# A nanobody against ribosomal protein bS20

The target was small ribosomal subunit protein bS20 from Chloroflexota.

Target sequence: MPNRKQGNKAARTAERKRLRNRLVRRSVKTLVTKAKSAVDAREESAYQKTKLAISSVDKAVSKGVIHRNKGARLKSLLMRNLGKGQGATG

Starting nanobody, numbered sequentially along the chain: QVQLQESGGGLVQAGGSLRLSCAASGTTISTYNSGWYRQAPGKEREFVAAIYRDGFTLYADSVKGRFTISRDNAKNTVYLQMNSLKPEDTAVYYCAVSRSNFPGARGYDYWGQGTQVTVSS

This is the structural model for those sequences.
Amino acid sequence: MPNRKQGNKAARTAERKRLRNRLVRRSVKTLVTKAKSAVDAREESAYQKTKLAISSVDKAVSKGVIHRNKGARLKSLLMRNLGKGQGATG
Amino acid sequence: QVQLQESGGGLVQAGGSLRLSCAASGTTISTYNSGWYRQAPGKEREFVAAIYRDGFTLYADSVKGRFTISRDNAKNTVYLQMNSLKPEDTAVYYCAVSRSNFPGARGYDYWGQGTQVTVSS
């Protein structure tokens, strides 16, 4: 009967970690989507949003929330999208 | 008044290398985002590479791994190192600069006159 508090603390810690990881993944997804939308809409902010999305991917990989291979794929996509936006000339 | 002068073009066999230079006068090149574009006869001008004020670089898929853009602030010059050249790389190459972070959509402030690159089989 004394170990119930230790089990409850472990469960609360695991739940907080799962919630934090979900929030990090959602934030990365949001920033990637915003960067792509800014490029598609030809917004001046597309460059800054792309850099912000790249930074968020790197941080998520460092935290172990996103696998490094998925991180590399996301960054490659972000840079390719930004580069395609440079192809239109006035 | 700002002027951009490209140099370093010429005739080269496939597999060869060239380095293009874009020398700026009347401004400080490091205050601009800089890019290289190319245009082959009968085709639209296409993006090749860019270097941003903060040093971030982008490349078109067709040149990635073969071309390298760089900047020498002391010489006020942007470079394009072109390795493993292919006949498809034959074009007039232009450098351009803009204060915009999205010059492909907003336009470039200044363009060079271009330098011819010809890659033979």

Every structure and outcome below reflects how a computer model saw the interface, and none was measured in a laboratory.

## 1. Y52L

The change Y52L in CDR2 was strongly disfavored by the calculation. The binder's Tyr52 had rested against target Tyr47 and hydrogen-bonded to target Gln86. With leucine, no reliable binding arrangement emerged. Leucine is hydrophobic but lacks both the flat ring and the hydroxyl, and either loss might have mattered.

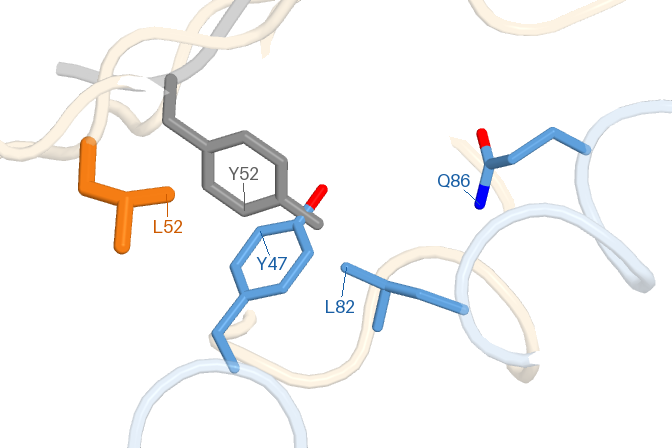
Y52L near target Tyr47, Leu82 and Gln86, with the old side chain in gray, the new one in orange and target residues in blue. Dashes in these pictures mark polar contacts in a single prediction; some don't hold up in repeat predictions, and the text doesn't count them.

## 2. D54Y and P103R

Combining D54Y in CDR2 with P103R in CDR3 sent computed binding far down. The binder's Asp54 had made a hydrogen bond to target Tyr47 and a salt bridge to target Lys51, whereas its Pro103 had only grazed target Gln86. The mutant could not be placed with confidence. Losing the charge pair was a plausible cause, but so was removing a proline that restrained the loop.

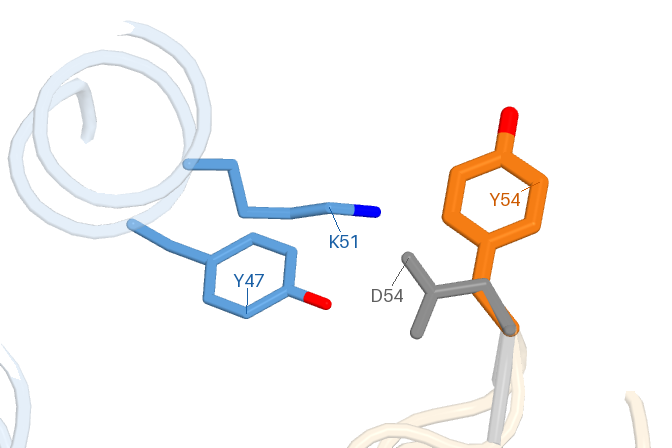
D54Y near target Tyr47 and Lys51, with the mutant laid onto the earlier pose.

## 3. L58A

L58A, in CDR2, was expected to hurt badly. The binder's Leu58 had lain across Met79, Leu82, Gly83 and Gln86 on a target helix, and the alanine mutant had no dependable fit. A methyl group was probably too short to cover this largely nonpolar patch.

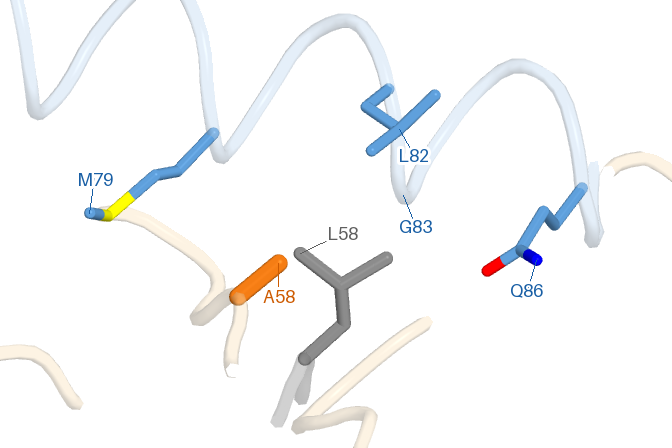
L58A near target Met79, Leu82, Gly83 and Gln86.

## 4. Y52S

Y52S was computed to be highly unfavorable. Serine kept a hydroxyl but gave up the ring that had met target Tyr47 and carried that hydroxyl out to target Gln86. The model found no convincing complex. Together with Y52L, this suggested that the position needed a large aromatic side chain.

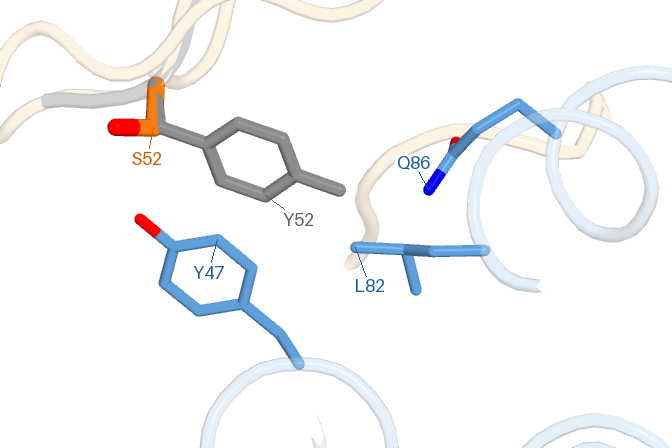
Y52S near target Tyr47, Leu82 and Gln86, with the mutant laid onto the earlier pose.

## 5. L58A and A105R

With L58A and the CDR3 change A105R together, computed binding fell sharply and the placement was again uncertain. The binder's Ala105 had sat against target Arg42, so arginine there risked bringing like charges together. However, shortening the binder's Leu58 had been very costly by itself, so the arginine's effect could not be judged.

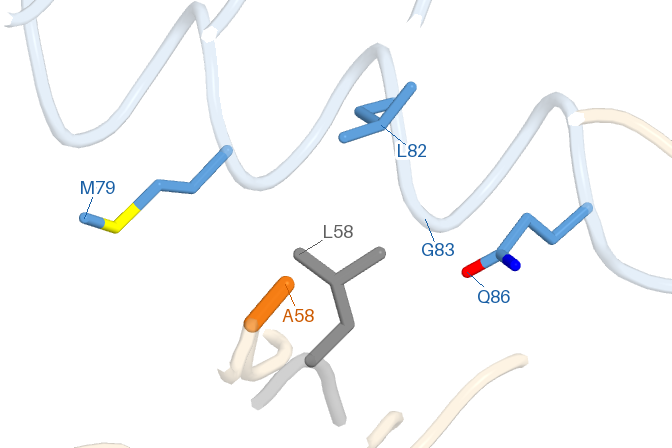
L58A near target Met79, Leu82, Gly83 and Gln86.

## 6. N101G and A105R

The calculation disfavored the CDR3 pair N101G and A105R. The binder's Asn101 had formed a backbone hydrogen bond to target Glu44 and leaned on target Tyr47, but glycine only brushed them. The new arginine made just glancing contact with target Ala41 and Arg42. Binder Phe102 lost touch with target Val39, although binder Tyr108 gained a hydrogen bond to target Gln86. Either change might have loosened the loop.

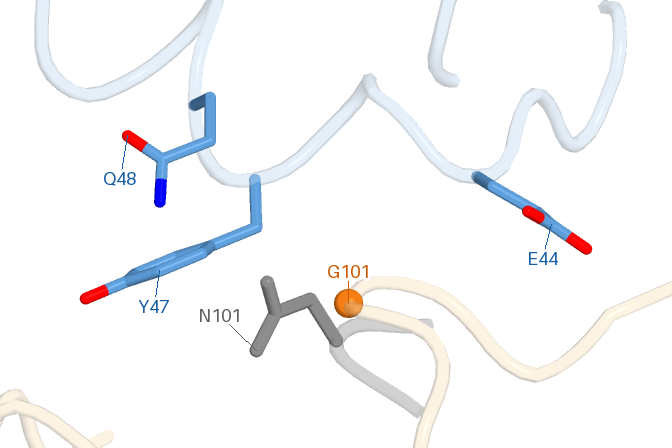
N101G near target Glu44, Tyr47 and Gln48.

## 7. G104Y

Computed binding went down with G104Y in CDR3. The tyrosine lay against target Arg42 and Gln86, but the glycine's backbone hydrogen bond to Gln86 disappeared. Binder Ala105 also left target Arg42, and binder Arg106 lost its salt bridge to target Glu44. The added ring seemed to gain contact at the expense of the surrounding loop.

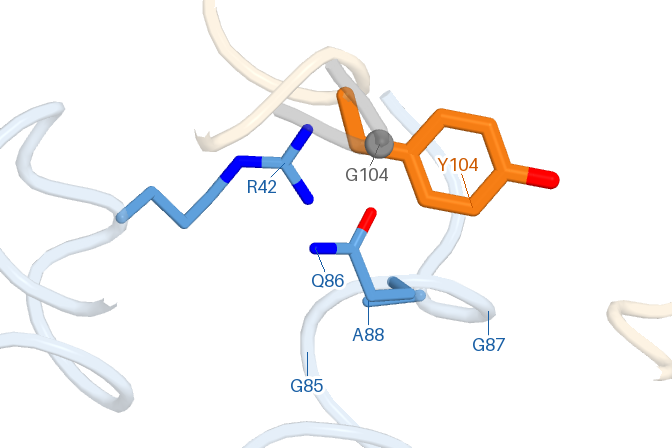
G104Y near target Arg42, Gly85, Gln86, Gly87 and Ala88.

## 8. S100R

S100R, in CDR3, was favored by the calculation. The serine's hydrogen bond to target Glu44 became a salt bridge, while binder Arg106 gave up its own bridge to that residue. Binder Asn101 gained a backbone hydrogen bond to target Gln86. Binder Ala105 left target Arg42 and paired its backbone with those of target Gln86 and Ala88. The benefit may have come from this resettling as much as from the charge pair. The mutant became the running best, and S100R was carried forward.

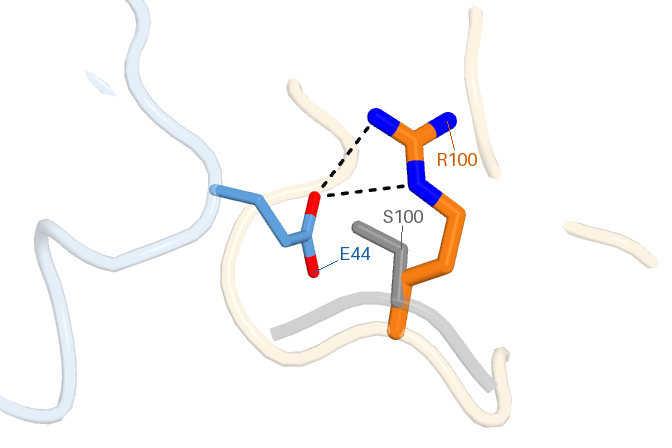
S100R near target Glu44.

## 9. L58M

Against the new running best, L58M was computed to be very unfavorable. The binder's Leu58 had covered target Met79, Leu82 and Gly83. Methionine kept the latter two and reached Gln86 but lost Met79, and binder Asn101 lost its backbone hydrogen bond to target Gln86. These modest shifts did not fully explain so large a drop. With the alanine result, they suggested that leucine's branched shape mattered as well as its hydrophobicity.

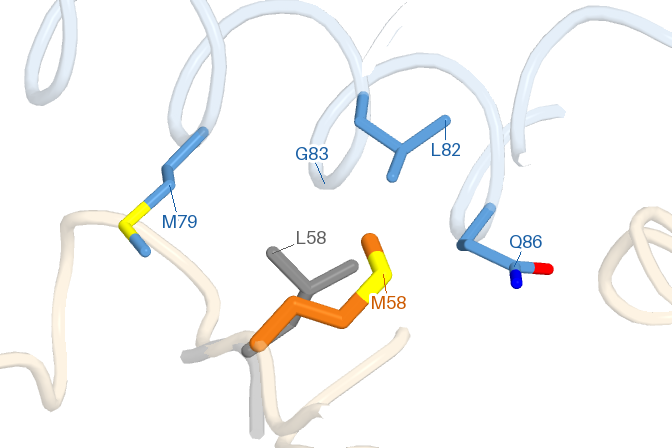
L58M near target Met79, Leu82, Gly83 and Gln86.

## 10. Y52W and N101T

Computed binding went up with Y52W and N101T. Tryptophan gave up the tyrosine's hydrogen bond to target Gln86 but spread across target Tyr47, Leu82 and Gln86, as suited a broader aromatic ring. Threonine kept the asparagine's contact with target Tyr47 and its backbone bond to target Glu44, and added hydrogen bonds to the glutamate's backbone and side chain. Its backbone no longer bonded to target Gln86, which gained binder Tyr108 as a partner. Neither change could be credited alone, and both joined S100R in the running best.

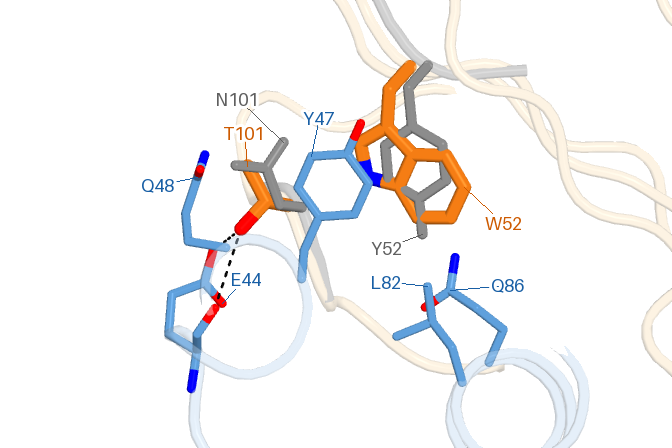
N101T and Y52W near target Glu44, Tyr47, Gln48, Leu82 and Gln86.

## 11. G104S

G104S was heavily disfavored by the calculation. In the running best, the binder's Gly104 only skimmed target Gly85, Gln86 and Ala88, and serine made no lasting contact. Binder Ala105 lost its backbone pairing with target Gln86, while binder Phe56 and Phe102 parted from target Lys51 and Glu44, respectively. Since even a small side chain was costly, the loop probably needed a backbone shape that glycine adopts most easily.

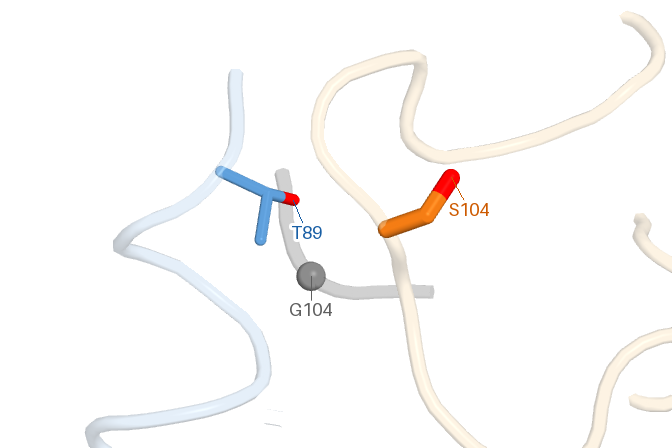
G104S near target Thr89, with the old binder laid onto the new pose.

## 12. P103R and G104Y

Together, P103R and G104Y were expected to hurt severely. The original binder residues had touched the target only lightly. The arginine now made a backbone hydrogen bond to target Arg42, the tyrosine grazed target Arg42 and Gln86, and the binder sat differently on the target. Replacing both proline and glycine may have reshaped the loop, though their effects could not be separated.

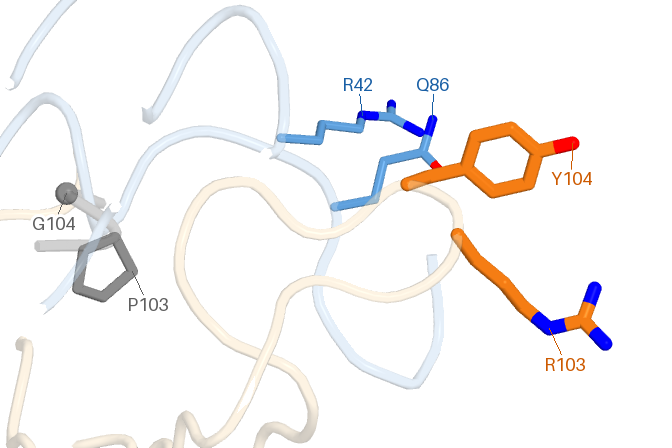
G104Y and P103R near target Arg42 and Gln86, with the old binder laid onto the new pose.

## 13. W52L

With W52L, computed binding dropped steeply. The binder's Trp52 had spanned target Tyr47, Leu82 and Gln86, and leucine again left no trustworthy arrangement. Tryptophan had served without the tyrosine's hydrogen bond, so aromatic surface looked like the main requirement.

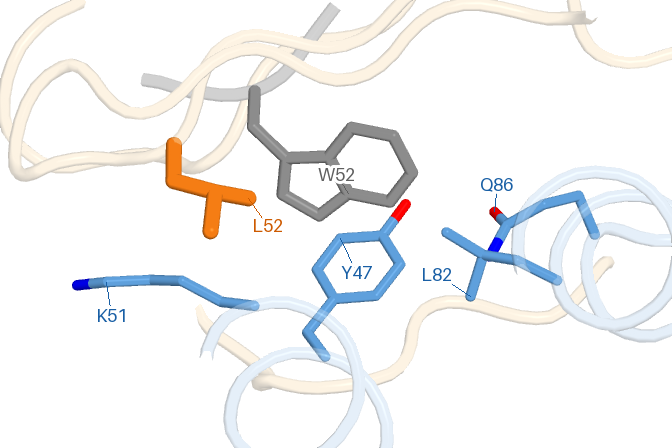
W52L near target Tyr47, Lys51, Leu82 and Gln86.

## 14. T101D

T101D left computed binding about level, and the running best stayed unchanged. Aspartate kept the backbone hydrogen bond to target Glu44 and the contact with target Tyr47. It traded the threonine's other bonds to Glu44 for one to target Gln48, while binder Phe56 lost contact with target Lys51. The position appeared to accept different small polar side chains, even an acidic one near a glutamate.

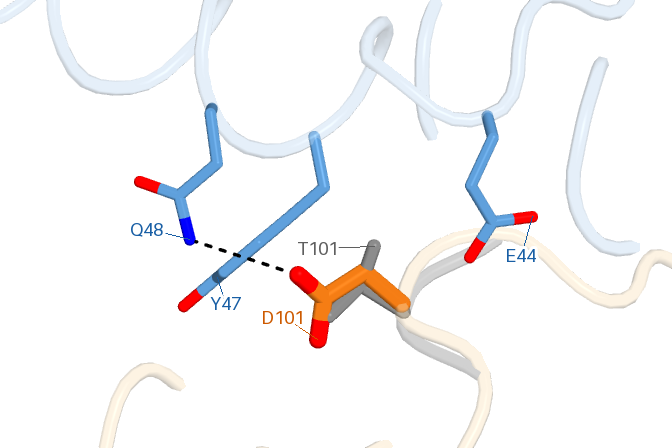
T101D near target Glu44, Tyr47 and Gln48.

## 15. D54E and G104F

The pair D54E and G104F was computed to be deeply unfavorable. The longer glutamate kept the hydrogen bond to target Tyr47 but lost the salt bridge to target Lys51. Phenylalanine settled against target Gln86, yet binder Ala105 lost its backbone pairing with that residue. Binder Trp52 and Phe56 also drew away from target Leu82 and Lys51, respectively. Because other replacements of the binder's Gly104 had been costly alone, the drop could not be assigned to D54E.

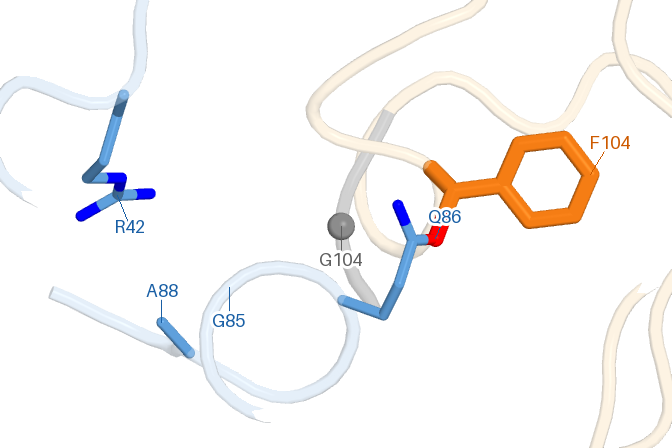
G104F near target Arg42, Gly85, Gln86 and Ala88.

## 16. T101G

The calculation strongly disfavored T101G. The binder's Thr101 had hydrogen-bonded to target Glu44 and rested on target Tyr47, and with glycine the model could not settle on a complex. Asparagine, threonine and aspartate had all reached Tyr47, so a side chain here probably both supplied contact and steadied the loop.

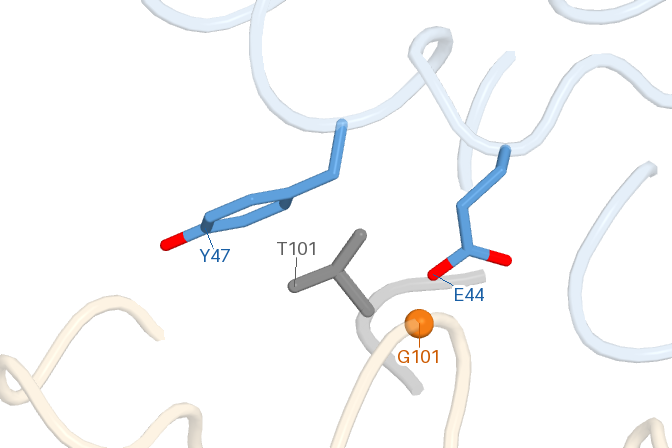
T101G near target Glu44 and Tyr47, with the mutant laid onto the earlier pose.

## The final design

The best design overall was mutant 10, carrying Y52W, S100R and N101T. Its interface was modelled with confidence, and it was predicted to bind better than the starting nanobody.

Final sequence: QVQLQESGGGLVQAGGSLRLSCAASGTTISTYNSGWYRQAPGKEREFVAAIWRDGFTLYADSVKGRFTISRDNAKNTVYLQMNSLKPEDTAVYYCAVSRRTFPGARGYDYWGQGTQVTVSS

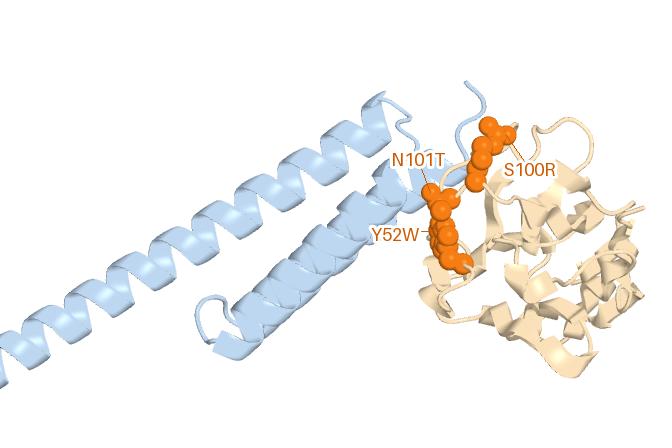
The final complex, with the target in pale blue, the binder in pale orange and side chains that differ from the start as orange spheres.

## What the target wants from a binder

In CDR2, the predictions favored a large aromatic at position 52 against target Tyr47, and leucine at 58 over target Met79, Leu82 and Gly83. Aspartate at 54 paired with target Lys51, although it was never changed alone.

In CDR3, they favored arginine at 100 near target Glu44, though the final model showed close contact there rather than a salt bridge. They also favored a small polar residue at 101 and glycine at 104, which probably let binder Ala105 pair with the backbone of target Gln86 and Ala88.

Other contacts went untested. Binder Phe56 covered target Tyr47, Lys51, Ile54 and Met79, and binder Phe102 filled a site that included target Val39, Ala46 and Leu82. In the framework, binder Tyr37 and Phe47 met target Gln86, and binder Asp61 paired with target Arg80.

The predictions argued against leucine or serine at binder position 52, alanine or methionine at 58, glycine at 101, and every side chain tried at 104.